# Reading mutations in a minibinder against an HTH marR-type protein

The target is an HTH marR-type domain-containing protein.

Target sequence: MISDELLFLVNLNKLQSVIARKFDSLSAHGLGLNDFVILYILSSSSESKMRRIDLAEKIGLTASGVTRLLNPLEKIGLVAREANERDARVSYVVITPNGQKIFEEAKRSAEHITKEILSSRKSKSLKTVNEFLFDLGGNIQ

Starting binder sequence: GEEEEEEFYENFEFYKDMFSDFALDFFSEYLPGDKLDAFYEWFKKADKKAFYKFEKEFDAFFNSLPEDERGAFAEELYELFAAQ

A model of the two together, with the target as the first chain:
């Protein structure tokens, strides 16, 4: 018998897996869910670029984790590296024009999937749930 | 084993370039120029085994540290790897 609190975390972990499988159709755009999230964060950022450390923190991945995700995206031209003009040791990851195009296409698919998932959950408290998730560290905006 | 280690490193130079870029960007906020230069030279010389050890230490510490402890972490990694 485990506490209700621990059971909540166990189910949150299961839910992550369930949702990831529902987003498998993003593979038709060449993306996994984390790839989509990377493109979303970059597309939403100032000048469509971000330092890698800030990206890792925002998505909740380790340094090696975000590097493994960015590597293939760079190879297929969806993201690129841009050096800081004042200090070449500082660099940004930027979303490319092709990356933006693929993101916009994938976004339509992602929104359709979301409607299917949440249309069976008529919750008036989605705002409250989102606030709780924010408190736990689920705080991408 | 040796076969798995070889497969892991098949794209080693490209991966190393990208990860070291990440690490140097992080270090640029916390290390003075001479220590940052030492890391830059260390990355050039690090073989696959040394780099893999660095990567594991970086990931382990990075994942566990509040933002206000990052400077001490950077100095510790300097002492462990680049000060040699």
């Amino acid at each position: 018998m485990i506490s209700d609190e621990l059971l909540f975390l166990v189910n949150l972990n299961k839910l992550q897996s369930v949702i990831a499988r529902k987003f498998d159709s993003l593979s038709a755009h060449g993306l996994g869910l984390n790839d989509f999230v990377i493109l979303y964060i970059l597309s939403s950022s100032s000048e469509s670029k971000m330092r890698r450390i800030d990206l890792a923190e925002k998505i909740g991945l380790t340094a090696s984790g975000v590097t493994r995700l960015l590597n293939p995206l760079e190879k297929i031209g969806l993201v690129a590296r841009e050096a800081n003009e004042r200090d070449a040791r500082v660099s940004y990851v930027v979303i490319t024009p092709n990356g933006q195009k693929i993101f916009e296409e994938a976004k339509r698919s992602a929104e359709h999937i979301t409607k299917e998932i949440l249309s069976s959950r008529k919750s008036k408290s989605l705002k409250t749930v989102n606030e709780f998730l924010f408190d736990l560290g689920g705080n991408i905006q | 084993g040796e076969e798995e280690e070889e497969e892991f490193y098949e794209n080693f130079e490209f991966y190393k370039d990208m990860f070291s870029d990440f690490a140097l960007d992080f270090f640029s906020e916390y290390l003075p120029g001479d220590k940052l230069d030492a890391f830059y030279e260390w990355f050039k010389k690090a073989d696959k085994k040394a780099f893999y050890k660095f990567e594991k230490e970086f990931d382990a510490f990075f994942n566990s540290l509040p933002e206000d402890e990052r400077g001490a972490f950077a100095e510790e990694l300097y002492e462990l790897f680049a000060a040699q």

All structures and effects on binding described here are computed, with none measured.

## 1. Phe14→Glu

Binder Phe14, in helix 2, rests against target Asn71 and Lys75. What does Phe14→Glu do?

The mutation is predicted to stabilize the complex greatly, and this candidate becomes the parent sequence. Glu14 forms a salt bridge with target Lys75. The benefit may owe more to removing an aromatic ring from a polar patch than to the new charge.

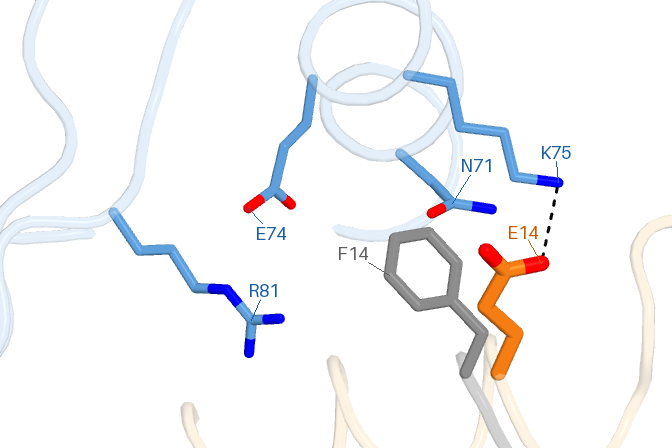
Phe14→Glu near target Asn71 and Lys75, with the old side chain gray, the new one orange and target residues blue. These views use one predicted model apiece and draw its polar contacts as dashes; some don't hold up in repeat predictions, and the text doesn't count them.

## 2. Met18→Asn

Binder Met18 touches target Leu70 and Asn71 and makes a backbone hydrogen bond to target Arg52. How does Met18→Asn fare?

It brings a large predicted loss, so the parent sequence stays. The candidate cannot be placed reliably on the target. In this sequence, a short amide may fail to replace methionine's nonpolar packing.

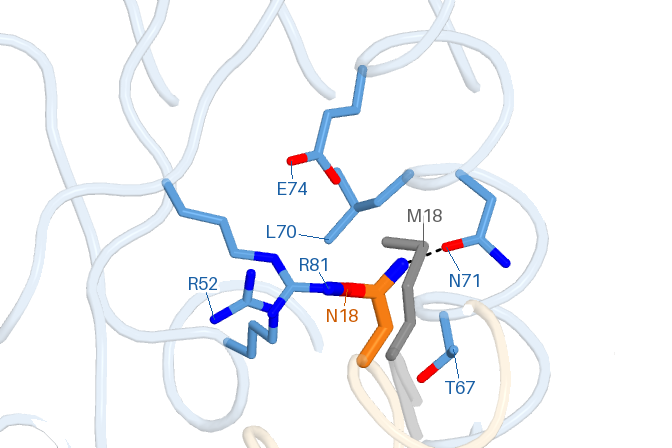
Met18→Asn beside target Arg52, Leu70 and Asn71.

## 3. Glu29→Asp, Phe61→Gly and Phe62→Val

Binder Glu29 pairs with target Arg51, binder Phe61 has no lasting target contact, and binder Phe62 lies against target Ile53, Thr62 and Ala63. What follows from Glu29→Asp, Phe61→Gly and Phe62→Val together?

The result is a predicted gain, and all three join the parent sequence. Asp29 keeps the salt bridge, Val62 only grazes target Ile53, and binder Met18 now reaches target Thr67. These contacts do not clearly explain the gain, and no single mutation can claim it.

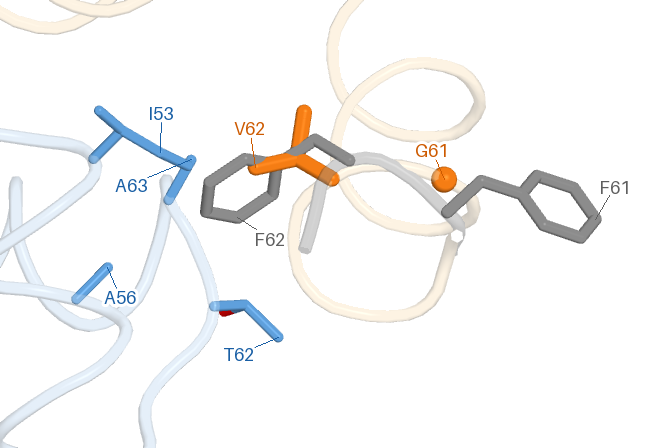
Phe62→Val and Phe61→Gly with target Ile53, Thr62 and Ala63.

## 4. Glu14→Asp and Glu55→Leu

Binder Glu14 pairs with target Lys75, while binder Glu55, in helix 4, touches target Ser64 and pairs with Arg68. What happens with Glu14→Asp and Glu55→Leu?

Together they are predicted to destabilize the complex severely, and neither is kept. No dependable bound arrangement emerges. Aspartate has less reach and leucine cannot form a salt bridge, so either could contribute.

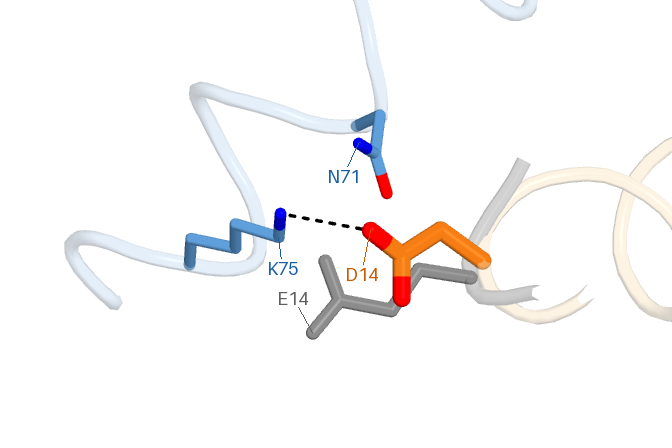
Glu14→Asp near target Asn71 and Lys75.

## 5. Asp21→Trp

From helix 2, binder Asp21 forms salt bridges with target Arg52 and Arg81. What is the effect of Asp21→Trp?

A large loss is predicted, leaving the parent sequence unchanged. Trp21 lies against target Ala88, Arg89 and Val90, and binder Phe22 picks up target Val66. This added packing apparently cannot replace a carboxylate between two arginines.

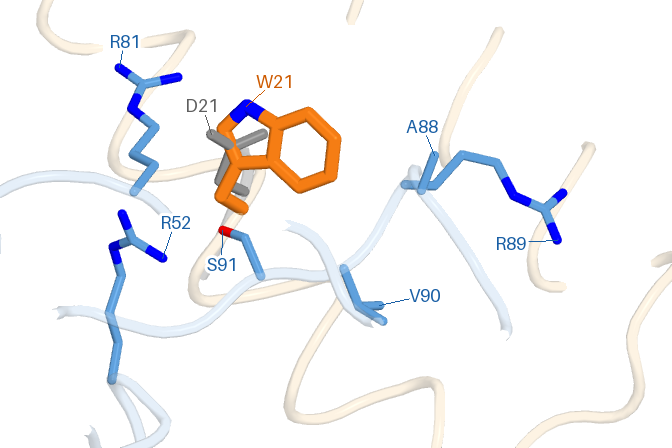
Asp21→Trp among target Arg52, Arg81, Ala88, Arg89 and Val90.

## 6. Glu10→Asp and Tyr40→Leu

Binder Glu10 sits in a loop without steady target contact, and binder Tyr40, in helix 3, leans on target Arg89. How do Glu10→Asp and Tyr40→Leu compare?

Predicted stability is essentially unchanged, and the parent sequence stays. Neither new residue holds a target contact, which suggests that the tyrosine's packing is dispensable.

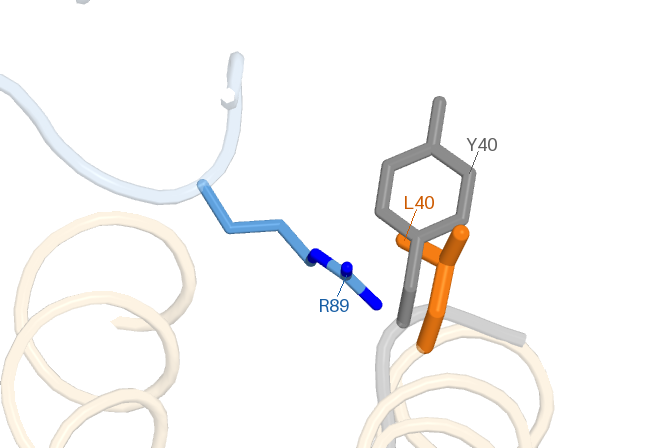
Tyr40→Leu beside target Arg89.

## 7. Glu14→Gln and Leu24→Met

Binder Glu14 pairs with target Lys75, and binder Leu24 just brushes target Arg89 and Val90. What comes of Glu14→Gln with Leu24→Met?

The candidate is predicted to be about level with the parent sequence and is not adopted. Gln14 hydrogen-bonds to target Asn71, and Met24 settles against target Arg89. The salt bridge seems replaceable, though either new contact could be compensating.

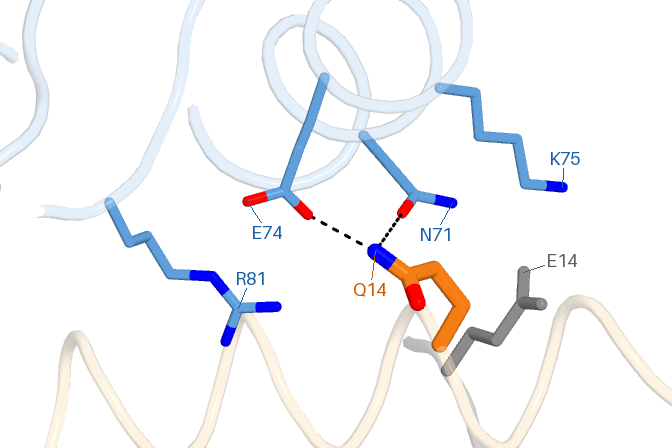
Glu14→Gln near target Asn71, Glu74 and Lys75.

## 8. Glu10→Leu and Met18→Arg

Binder Glu10 has no regular target partner, whereas binder Met18 nestles against target Thr67, Leu70, Asn71 and Glu74. Where do Glu10→Leu and Met18→Arg lead?

They lead to a large predicted loss and are dropped. Leu10 touches target Asn71. Arg18 contacts target Asn71 and Arg81 and pairs with Glu74, but brings its positive charge close to target Arg52 and Arg81. Repulsion is a likely cause, although the arginine is not tested alone.

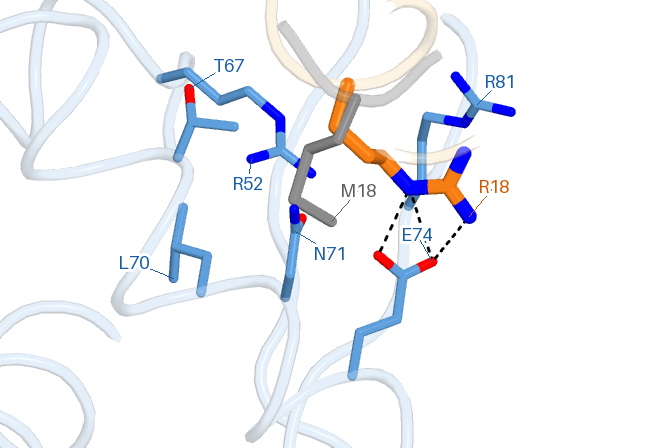
Met18→Arg among target Arg52, Glu74 and Arg81.

## 9. Glu10→Leu and Glu14→Ile

Of binder Glu10 and Glu14, only the latter steadily engages the target, at Lys75. What if Glu10→Leu and Glu14→Ile remove both charges?

Little change is predicted, and the parent sequence stands. Leu10 finds no steady partner, Ile14 skims target Asn71, and binder Met18 loses target Thr67 and Glu74. Again, the salt bridge at position 14 looks optional.

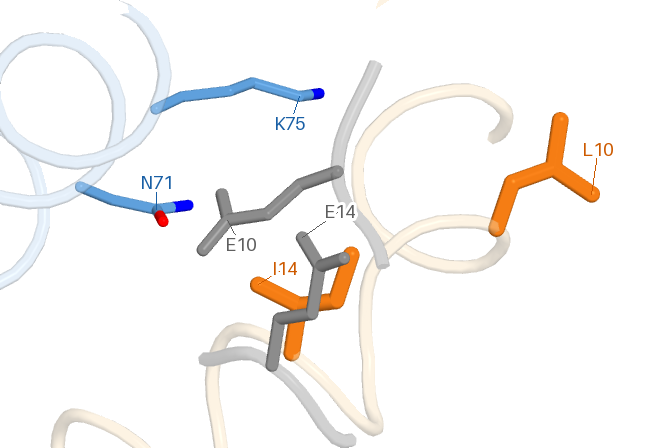
Glu14→Ile and Glu10→Leu with target Asn71 and Lys75.

## 10. Asp25→Phe

Binder Asp25, in helix 2, holds target Arg51 through a salt bridge, a backbone hydrogen bond and packing, and also touches target Val90. How does the complex respond to Asp25→Phe?

This mutation is predicted to destabilize it greatly and is not kept. The binder's placement becomes uncertain. A bulky, uncharged ring probably fits poorly where a small acid meets an arginine.

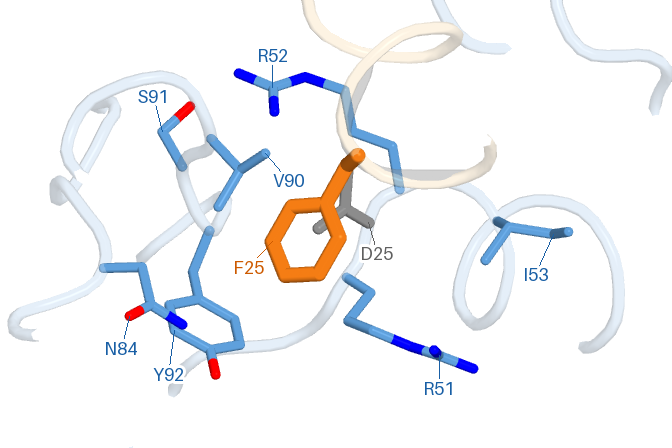
Asp25→Phe near target Arg51, Val90 and Ser91.

## 11. Met18→Asn, Asp29→Lys and Gly61→Phe

Binder Met18 contacts target Thr67, Leu70, Asn71 and Glu74, binder Asp29 pairs with target Arg51, and binder Gly61 has no steady partner. What do Met18→Asn, Asp29→Lys and Gly61→Phe produce?

The predicted loss is large, so none is carried forward. No reliable bound structure is found. Lys29 might repel target Arg51, and methionine's packing may be missed, but the effects cannot be separated.

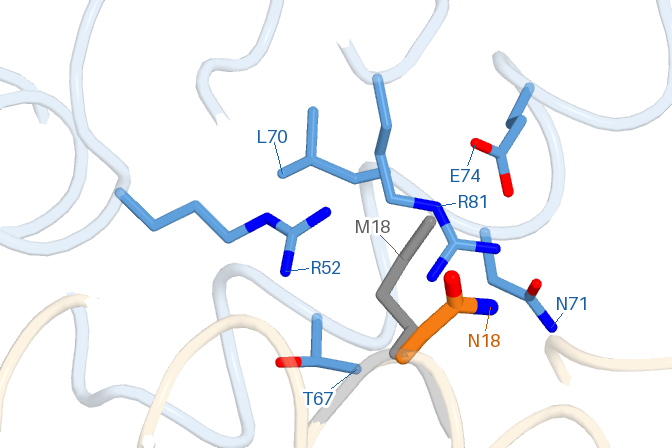
Met18→Asn near target Thr67, Leu70, Asn71 and Glu74, with the candidate laid onto the parent sequence's pose.

## 12. Tyr15→Ser

Binder Tyr15, in helix 2, lies across target Thr67 and Arg68. What does Tyr15→Ser change?

It is predicted to destabilize the complex, and tyrosine stays. Ser15 scarcely reaches target Thr67 and Asn71, and binder Glu55 loses its salt bridge to target Arg68. The ring likely covers this helix surface and helps position the arginine.

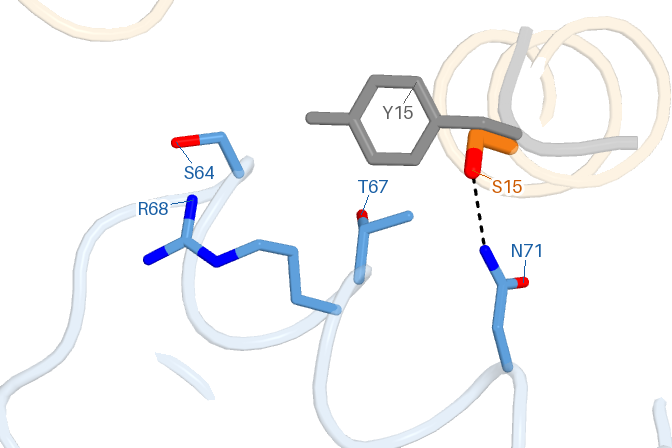
Tyr15→Ser beside target Thr67, Arg68 and Asn71.

## 13. Met18→Asn and Phe26→Ser

Binder Met18 sits against target Thr67, Leu70, Asn71 and Glu74, and binder Phe26 against target Ile53. How does Met18→Asn fare alongside Phe26→Ser?

The pair is predicted to stabilize the complex and enters the parent sequence. Asn18 hydrogen-bonds to target Arg81, while Ser26 hardly meets target Ile53. Binder Phe8 now touches target Arg68, and binder Tyr9 contacts target Thr67 and hydrogen-bonds to its backbone. Binder Asp17 loses target Arg81, and binder Phe22 loses target Ala56.

Both earlier candidates with Asn18 fare badly, so its effect seems to depend on the surrounding sequence. Perhaps the smaller residue at 26 lets the binder settle differently.

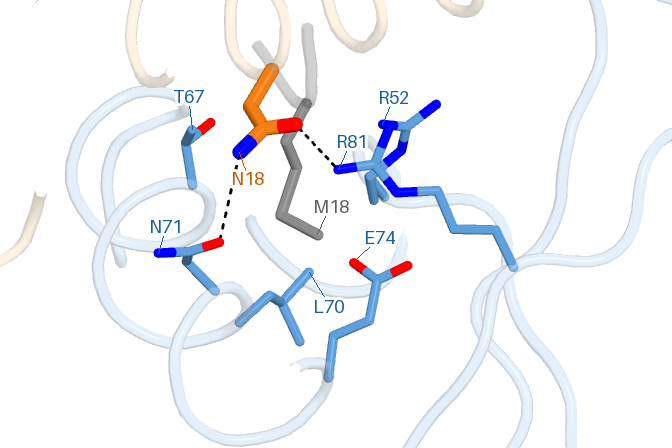
Met18→Asn with target Thr67, Asn71 and Arg81.

## 14. Asn18→Ile

Binder Asn18 hydrogen-bonds to target Arg81. What results from Asn18→Ile?

A large predicted loss follows, and asparagine remains. Ile18 touches target Thr67 and Asn71 and makes a backbone hydrogen bond to Arg52, while binder Asp21 gains a hydrogen bond to target Ser91. However, binder Tyr9 loses its bond to target Thr67, and binder Phe22 loses target Val66. Branched isoleucine may offer neither asparagine's polar contact nor methionine's flexibility.

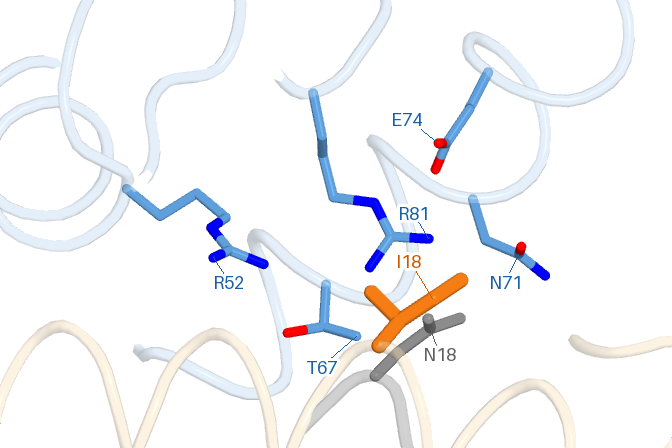
Asn18→Ile among target Arg52, Thr67, Asn71 and Arg81.

## 15. Glu14→Phe

Binder Glu14 still pairs with target Lys75. What does Glu14→Phe do in the present parent sequence?

The reversal gives a predicted loss and is set aside. Phe14 lies against target Asn71, Glu74 and Lys75, and binder Asp17, Asn18 and Phe22 gain contacts with target Arg81, Asn71 and Ala56, respectively. Yet binder Phe8 and Tyr9 let go of target Arg68 and Thr67, respectively. An aromatic ring again seems ill-suited here, possibly because it disturbs neighboring contacts.

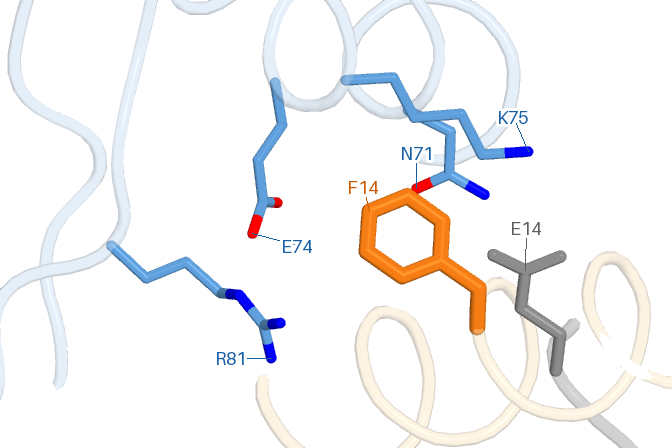
Glu14→Phe near target Asn71, Glu74 and Lys75.

## 16. Tyr9→Asn and Phe22→Met

Binder Tyr9 touches target Thr67, Arg68 and Asn71 and bonds to the Thr67 backbone. Binder Phe22 sits among target Arg52, Ile53, Ala63 and Val66. What is the effect of Tyr9→Asn with Phe22→Met?

They are predicted to destabilize the complex and are not kept. Asn9 has no lasting contact, and Met22 retains the ring's partners except target Val66. Binder Ser26 and Phe58 gain packing against target Ile53, but binder Phe8 loses target Arg68, and binder Asn63 its bond to the target Leu61 backbone. Losing either ring could account for the result.

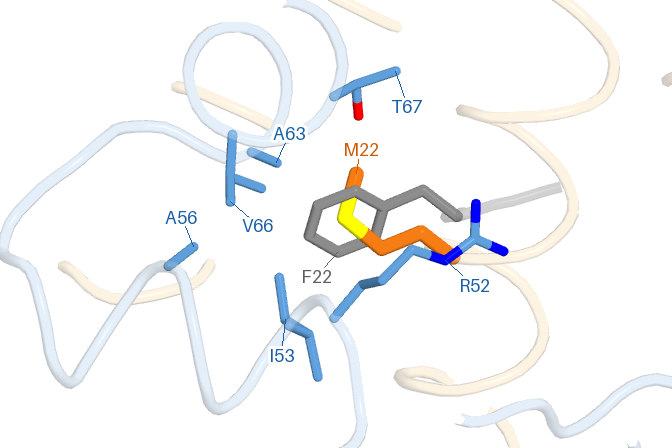
Phe22→Met among target Arg52, Ile53, Ala63 and Val66.

## What the predictions favor

Candidate 13 is the best overall, with a large predicted gain over the start and a confidently modelled interface. It carries Phe14→Glu, Met18→Asn, Phe26→Ser, Glu29→Asp, Phe61→Gly and Phe62→Val.

Final binder sequence: GEEEEEEFYENFEEYKDNFSDFALDSFSDYLPGDKLDAFYEWFKKADKKAFYKFEKEFDAGVNSLPEDERGAFAEELYELFAAQ

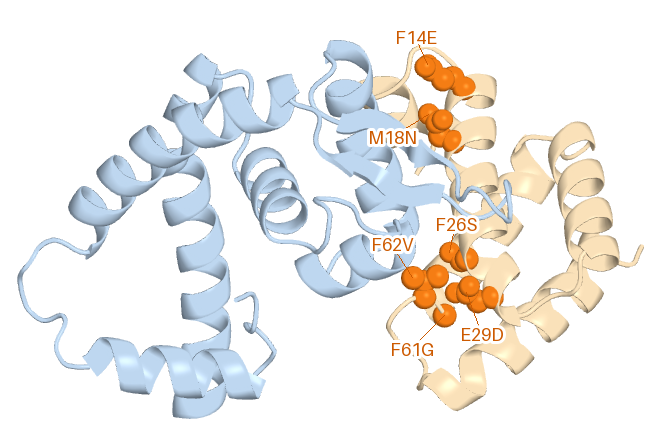
The final complex, with the target pale blue, the binder pale orange and side chains that differ from the start as orange spheres.

The predictions favor acids along binder helix 2 facing the target's arginines, above all Asp21 for target Arg52 and Arg81, and Asp25 for target Arg51. Binder Asp29, Asp37 and Glu55 pair with target Arg51, Arg89 and Arg68, respectively, and binder Asp59 hydrogen-bonds to target Ala63 and Ser64, though none of these four is tested alone.

Aromatic binder residues cover the target helix from Ala63 to Asn71. Tyr15 has the clearest support, Tyr9 and Phe22 are supported jointly, and Phe19 is untested. Binder position 14 accepts glutamate and, in combined mutations, glutamine or isoleucine. Position 18 takes methionine, or asparagine when accompanied by Ser26.

On the binder, the predictions argue against bulky rings at 14, 21 and 25, serine at 15, isoleucine at 18, and probably positive charge at 18 or 29, beside the target's arginines.